# Mutating a nanobody against a bacterial PqqD family protein

Target, a bacterial PqqD family protein: MSDNESGTPRAKWSRSQRFRLTPAGRDAGNSYRQDIVASRAEAGRKSFDEARGAWAARLALEPTDGLYLGELLEAPRTIQEIVAALDGCGPQRSDVRPAIERLVHVRMMELVEPPPAPPAPRWRW

Starting nanobody, numbered sequentially along the chain: QVQLQESGGGLVQPGGSLRLSCAASGTIFGLSKLGWYRQAPGKERELVASITSDGRTNYAESVEGRFTISRDNVKNTLYLQMNSLKPEDTAMYYCRDFDLLSWGQGTQVTVSS

Predicted starting complex, target first:
């Protein structure tokens, strides 16, 4: 179990596992979107970066967390779907899983129901 | 206030074509990753196509080879050329700015014989 000794439950998440926002995560994601829309109306990239930083500081989150939370506002997503959506938006592909783990730990995100258990073997002699 | 506005939807026969446009205001448009999503009745929104600020494109498997995403950063406009349309392409189509988490209000595409 050496590659799992980081204290993360990596073996627990399947590739098909979806994540959704908690109520707190939804509030945070909606506030991010509102702040960013306001910053677009006023100025360019500097105002956008400043709005994102202020939002993150206010919530004790990272600026890129707004992108992760925002991706889940419309529907639950797998990590692979989040990676694909945010490619070219700043986050590196390798950053996504650790960020989702942190956002689950701080209760901004949660798993959407575990996959159903495999059915018991049906056949017997 | 900065907004995204879709247009170009409509009713079309199978095998037909449509070109969707998404107009945006704001000084950051050329720096953002942009895309088209669609939502059929009773289904979740799905990504149809995306294009990064440096021009890399990506397509859903169901539309690859039939749809083409492009952007015009001078006109602040995103396009989706849709060819060989099928009834399963019927959906509300939404423009998205991924960096700003902005959505348009949608334009309806209906493919019906």
């Amino acid at each position: 179990m050496s590659d799992n000794e980081s204290g993360t439950p990596r073996a627990k998440w399947s590739r098909s596992q979806r994540f959704r926002l908690t109520p707190a995560g939804r509030d945070a994601g909606n506030s991010y979107r509102q702040d960013i829309v306001a910053s677009r109306a006023e100025a360019g990239r500097k105002s956008f970066d400043e709005a994102r930083g202020a939002w993150a500081a206010r919530l004790a989150l990272e600026p890129t967390d707004g992108l992760y939370l925002g991706e889940l506002l419309e529907a639950p997503r797998t990590i692979q779907e989040i990676v694909a959506a945010l490619d070219g938006c700043g986050p590196q592909r390798s950053d996504v899983r650790p960020a989702i783990e942190r956002l689950v730990h701080v209760r901004m995100m949660e798993l959407v129901e575990p996959p159903p258990a495999p059915p018991a073997p049906r056949w017997r002699w | 206030q900065v907004q995204l506005q879709e247009s170009g939807g409509g009713l079309v026969q199978p095998g037909g074509s449509l070109r969707l446009s998404c107009a945006a205001s704001g000084t950051i448009f050329g720096l953002s990753k942009l895309g088209w999503y669609r939502q059929a009745p009773g289904k979740e929104r799905e990504l149809v196509a995306s294009i990064t600020s440096d021009g890399r494109t990506n397509y859903a498997e169901s539309v690859e080879g039939r749809f083409t995403i492009s952007r015009d950063n001078v006109k602040n406009t995103l396009y989706l050329q849709m060819n060989s349309l099928k009834p399963e392409d019927t959906a509300m189509y939404y423009c998205r700015d991924f960096d700003l988490l902005s959505w348009g209000q949608g334009t309806q595409v209906t493919v019906s014989s």

All structures and binding effects described here came from calculation, not from experiment.

## T52I/L100E

The first mutant changed two binder residues. T52 in CDR2 only grazed target D87 and G88, while L100 in CDR3 packed against target I36 and F48.

Predicted binding was weaker, so the starting design remained the parent sequence. The mutant could not be placed reliably on the target. A carboxylate beside two hydrophobic side chains may have been costly to shield from water, although T52I could also have contributed.

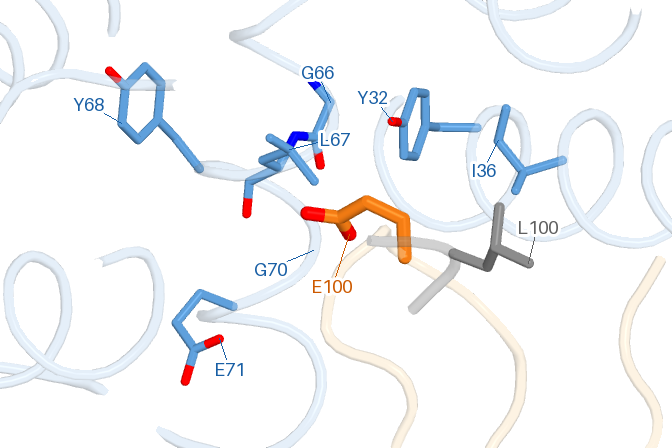
L100E laid onto the parent's pose near target Y32, I36 and L67, with the old side chain gray, the new one orange and target residues blue. Each close-up shows one of several predicted models, with close polar atoms joined by dashes; some don't hold up in repeat predictions, and the text doesn't count them.

## K33L

Binder K33 in CDR1 hydrogen-bonded to the backbone of target A84, A85 and D87 and lay against C89. This mutant substituted leucine.

The mutation was predicted to impair binding and was dropped. No dependable pose emerged. Lysine's ammonium group suits the exposed carbonyls where a helix gives way to a loop, and leucine presumably left them without a donor.

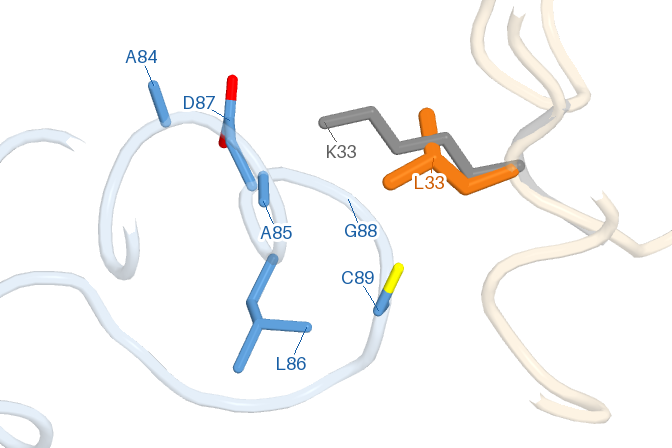
K33L laid onto the parent's pose beside target A84, A85, D87 and C89.

## F98W/L100W

Two CDR3 residues became tryptophan: F98, which rested on target A85, and L100, which met I36 and F48.

The calculation disfavored the pair, and the parent sequence stood. The binding geometry became uncertain. Two indole rings may have been too bulky for this stretch of the loop, but their effects could not be separated.

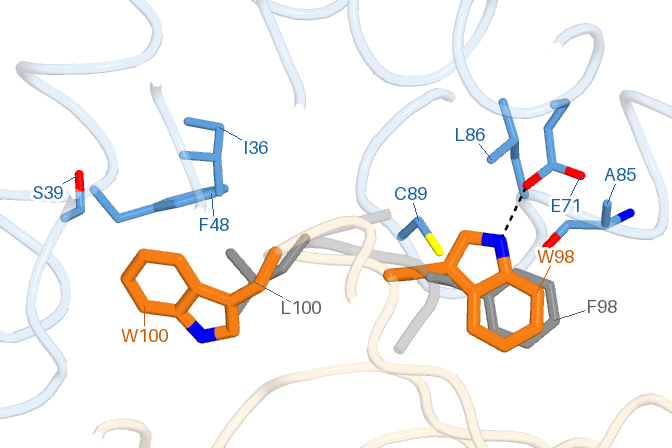
F98W/L100W with target I36, F48, E71 and A85.

## D99S/L100I

Binder D99 in CDR3 formed a salt bridge with target R45, and its neighbor L100 contacted I36 and F48. They became serine and isoleucine.

This mutant was predicted to destabilize the complex and was set aside. Its position on the target was unresolved. Serine offered neither charge nor much packing surface, while isoleucine branches closer to the backbone than leucine, so either might have loosened the fit.

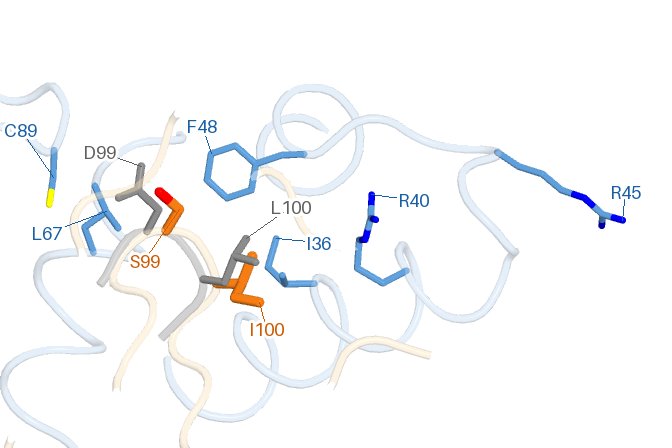
D99S/L100I near target I36, R45 and F48.

## R96P

Proline replaced binder R96, which made a salt bridge from the base of CDR3 to target E71.

The change was predicted to weaken binding, leaving the parent sequence as it was. No trustworthy complex was obtained. Proline removes the positive charge and also constrains the backbone, so the likely costs were a lost ion pair, a distorted loop, or both.

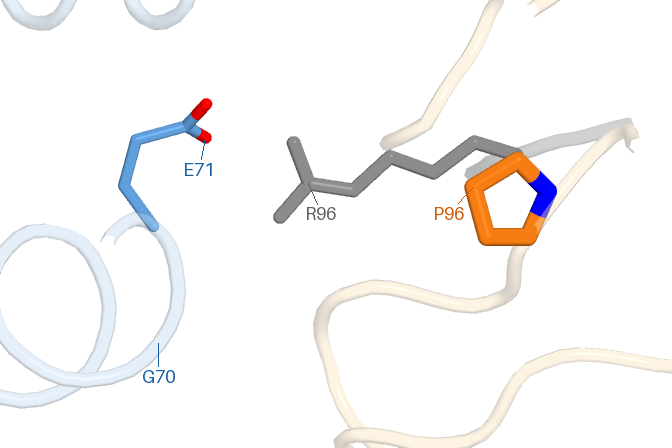
R96P laid onto the parent's pose next to target G70 and E71.

## L31Y/F98Y

Tyrosine was introduced at L31 in CDR1, which packed against target R45, and at F98 in CDR3, which contacted A85.

Predicted binding was essentially unchanged, and the parent sequence was retained. Y31 touched target G44 as well as R45, Y98 reached C89 as well as A85, and binder D99 gained contact with F48. Extra contacts thus brought no net benefit. Both mutations may have been neutral, or one may have offset the other.

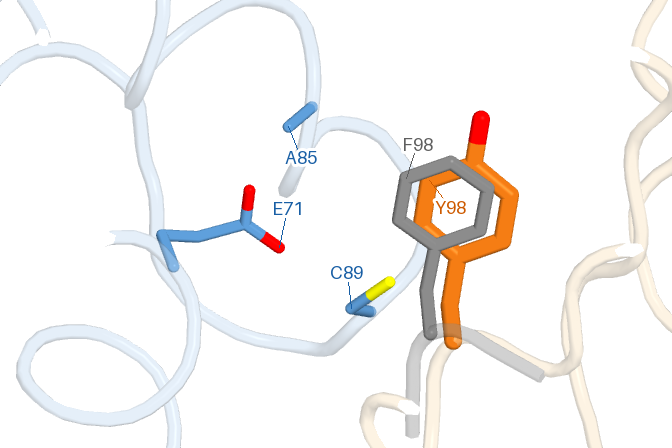
F98Y beside target E71, A85 and C89.

## T27D/L31F

Both mutations fell in CDR1, where T27 skimmed target A43 and G44 and L31 leaned on R45.

Predicted binding was stronger, and this mutant became the parent sequence. D27 remained at the fringe of A43 and G44, and F31 only brushed R45. Elsewhere, binder framework residue W103 gained a hydrogen bond to target E74, while the salt bridge from binder D99 to R45 disappeared. The local contacts did not explain the gain, though the distant changes suggested that the nanobody had settled a little differently.

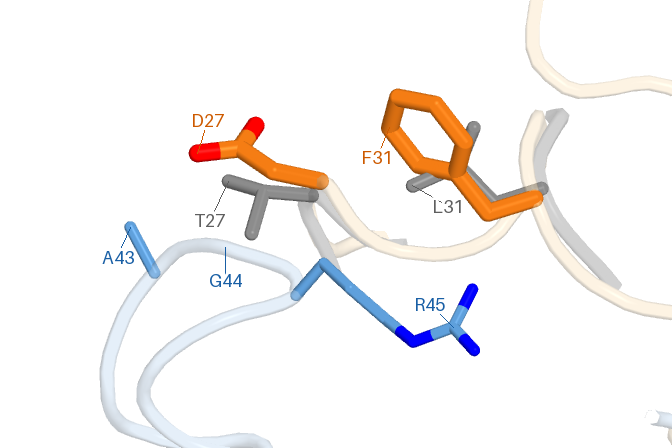
T27D/L31F next to target A43, G44 and R45.

## F98A/L101I

In CDR3, F98 sat against target A85, and L101 against Y32 and G70. They were changed to alanine and isoleucine.

The pair was predicted to impair binding severely and was discarded. The calculation found no convincing arrangement of the two proteins. Removing the ring at 98 probably left a packing gap, although the altered shape at 101 may have added to the loss.

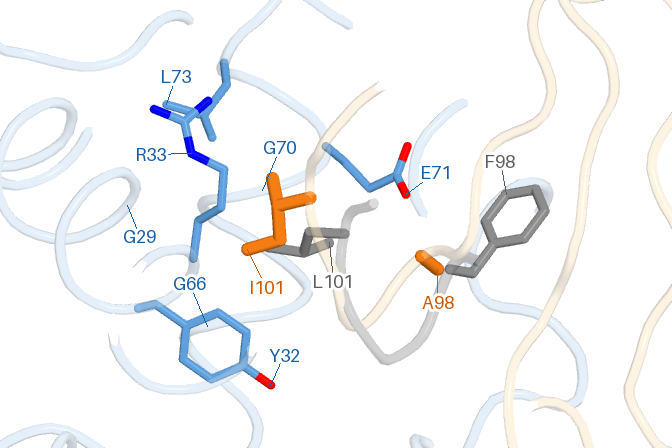
F98A/L101I with target Y32, R33, G70 and E71.

## D27N/R56H

Binder D27 lightly touched target A43 and G44, while R56 in CDR2 formed a salt bridge with D87. This mutant carried asparagine and histidine in their places.

The calculation strongly disfavored it, so the parent sequence was kept. No reliable pose was found. Histidine is shorter than arginine and mostly uncharged at neutral pH, making loss of the D87 pairing a plausible cause, but D27N was not tested separately.

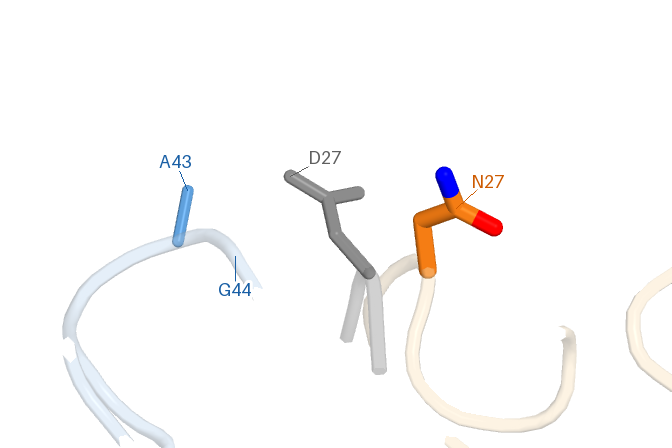
D27N laid onto the parent's pose near target A43 and G44.

## F31I/D99E

At this stage binder F31 made only glancing contact with target R45, and D99 packed against C89. They became isoleucine and glutamate.

Predicted binding was weaker, and neither mutation was carried forward. I31 packed against R45, while E99 stayed on C89 without restoring the earlier salt bridge. These contacts gave no clear reason for the decline, though losing an aromatic ring or extending a charge into nonpolar surroundings could have mattered.

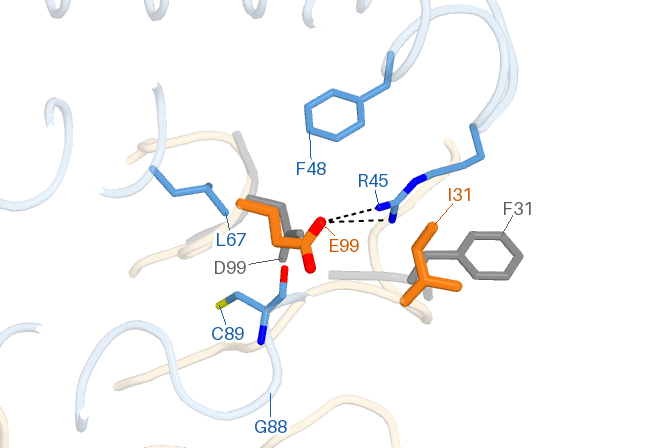
F31I/D99E among target R45, F48, L67 and C89.

## K33W/R96H

This mutant replaced two basic binder residues: K33, hydrogen-bonded to the backbone of target A84, A85 and D87, and R96, paired with E71.

It was predicted to destabilize the complex greatly and was rejected. Its placement was too uncertain to assign contacts. As with K33L and R96P, the new side chains probably could not replace a long, positively charged donor.

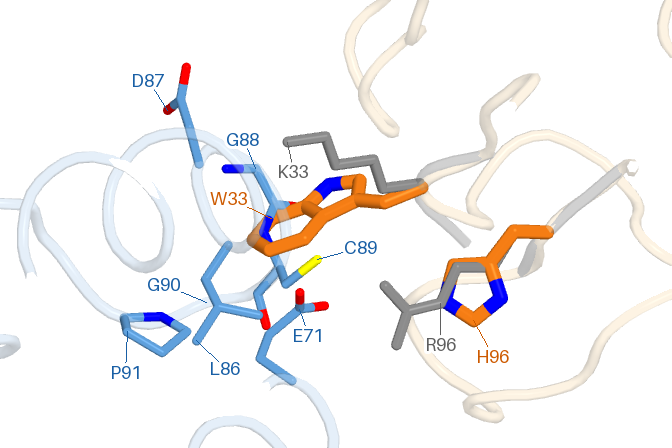
K33W/R96H laid onto the parent's pose near target E71, D87 and C89.

## L100K

Binder L100, still packed against target I36 and F48, was changed to lysine.

The mutation was predicted to improve binding and joined the parent sequence. K100 kept both contacts, and the backbone of binder D99 gained a hydrogen bond to target Y32. Lysine's flexible hydrocarbon stem may have preserved the packing while letting the loop adjust, with the charged tip reaching water. No salt bridge appeared, so charge pairing was not an evident explanation.

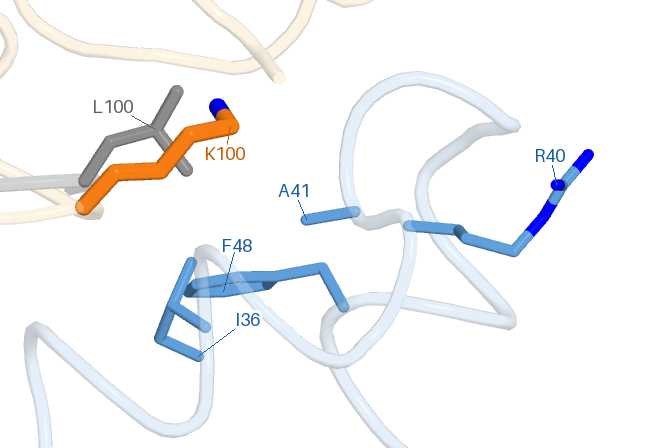
L100K beside target I36, R40 and F48.

## F31L

In the new parent sequence, binder F31 packed against both target R45 and F48. This mutant restored the original leucine.

Predicted binding was much weaker, so phenylalanine stayed. L31 lost F48 and scarcely reached R45, a loss that new contact between binder D27 and target A43 did not offset. This single mutation showed that F31 mattered in this background, probably because its broad ring could span an arginine and an aromatic neighbor.

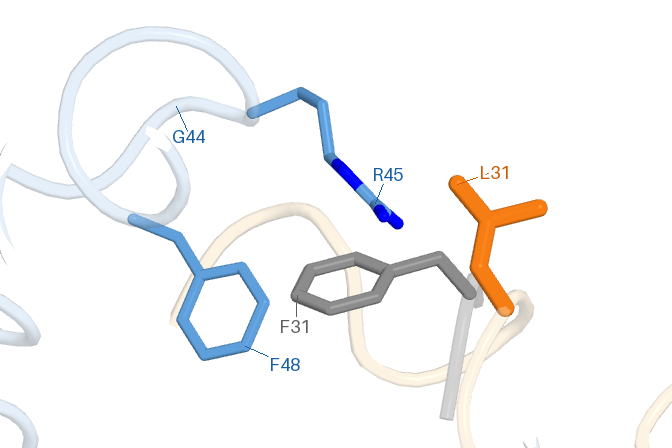
F31L near target G44, R45 and F48.

## F98Y

Binder F98, resting on target A85, was again changed to tyrosine, this time alone.

The calculation favored the mutation, and it entered the parent sequence. Y98 kept A85 and added C89, suggesting that the hydroxyl usefully extended the ring's contact surface. L31Y might have masked this benefit earlier, but the rest of the binder had also changed since then.

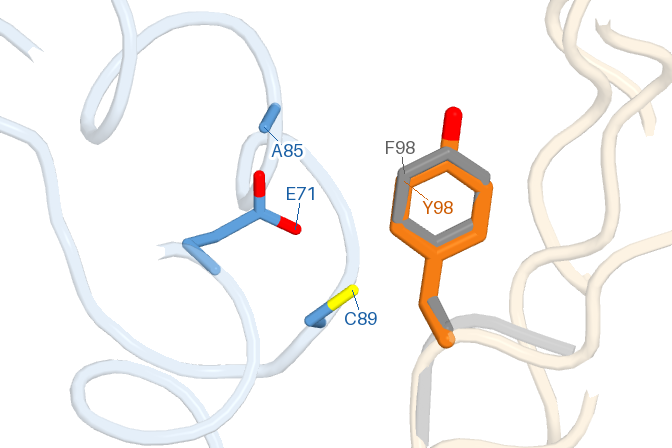
F98Y with target E71, A85 and C89.

## Y98W

Tryptophan replaced binder Y98, which contacted target A85 and C89.

The mutation was predicted to weaken binding, and tyrosine was retained. W98 packed against C89 and formed hydrogen bonds to E71 and the A85 backbone, but binder K33 lost its bond to the A84 backbone. The larger ring may have disturbed that neighboring anchor enough to outweigh its own new bonds.

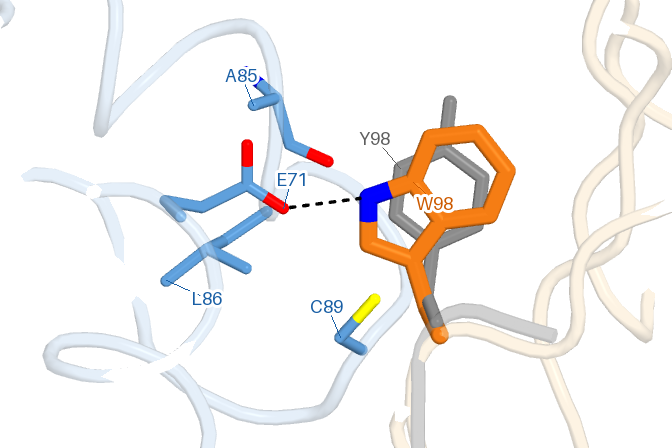
Y98W beside target E71, A85, L86 and C89.

## D99F/L101W

Binder D99 touched target F48 and bonded to Y32 through its backbone, while L101 contacted Y32, R33 and G70. Both became aromatic.

This pair was predicted to impair binding and was not kept. F99 packed against F48, L67 and C89, and W101 added G66 and L67 to leucine's contacts. However, the backbone bond to Y32 vanished, and binder K100 lost I36. The bulky rings may have gained surface by displacing the loop.

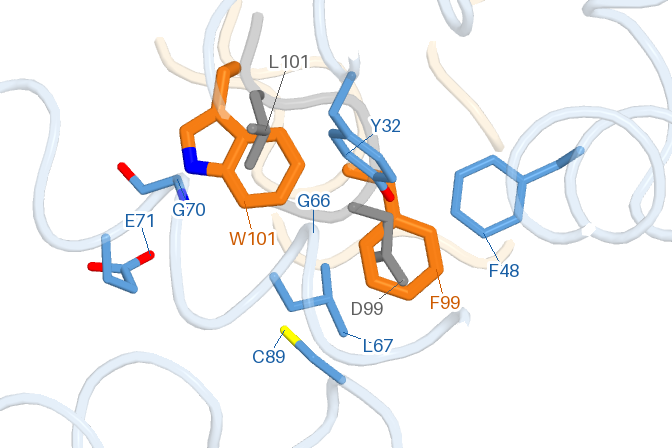
D99F/L101W among target Y32, F48, G66, L67 and C89.

## D99M/L101T

Methionine replaced binder D99, with its F48 contact and backbone bond to target Y32, and threonine replaced L101, which lay against Y32, R33 and G70.

The pair was predicted to stabilize the complex and became the parent sequence. M99 reached F48, L67 and C89 while preserving the Y32 bond. T101 retained Y32 and G70 and made a backbone hydrogen bond to R33. Binder Q3 also met target V37, although binder R96 came close to the like charge of R33. Flexible methionine probably filled the nonpolar patch without displacing the loop, but threonine's share of the gain was not isolated.

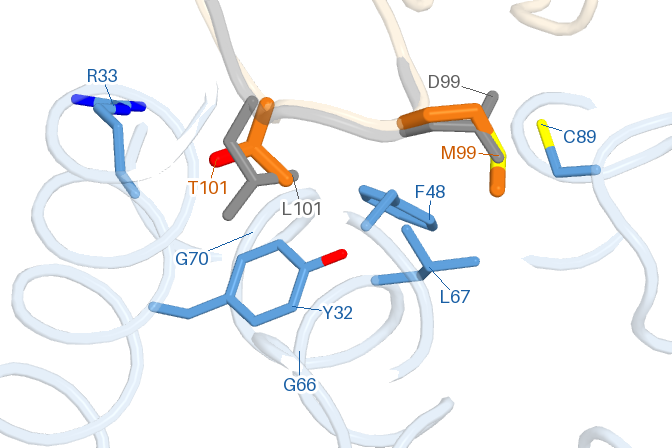
D99M/L101T among target Y32, R33, F48, L67 and C89.

## What the predictions favor

The best design carried T27D/L31F/F98Y/D99M/L100K/L101T. Its modelled interface was confident, and its predicted binding was much stronger than that of the starting nanobody.

Final sequence: QVQLQESGGGLVQPGGSLRLSCAASGDIFGFSKLGWYRQAPGKERELVASITSDGRTNYAESVEGRFTISRDNVKNTLYLQMNSLKPEDTAMYYCRDYMKTSWGQGTQVTVSS

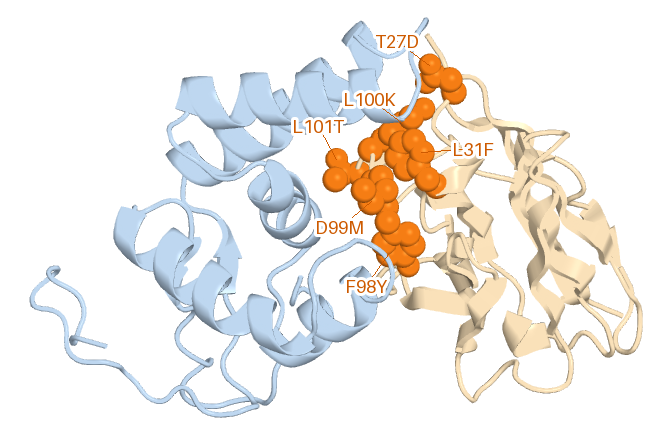
The final complex, with the target pale blue, the binder pale orange and side chains that differ from the start as orange spheres.

The predictions favored keeping three long, basic binder residues: K33 for the target backbone at A84, A85 and D87, R56 for D87, and R96 for E71. The evidence for R56 was the least direct, since it changed only in a pair.

Packing centered on target F48, which met binder I28, F31 and M99. The calculation preferred phenylalanine to leucine at binder position 31, tyrosine at 98 against A85 and C89, and lysine at 100 along I36. It also favored a flexible hydrophobic residue at 99 together with a small one at 101, a combination that left the CDR3 backbone bonded to target Y32 and R33.

The predictions argued against removing the basic anchors, shrinking the aromatic residues at 31 and 98, or crowding positions 98 to 101 with tryptophan. Added contacts tended to help predicted binding only when the neighboring hydrogen bonds survived.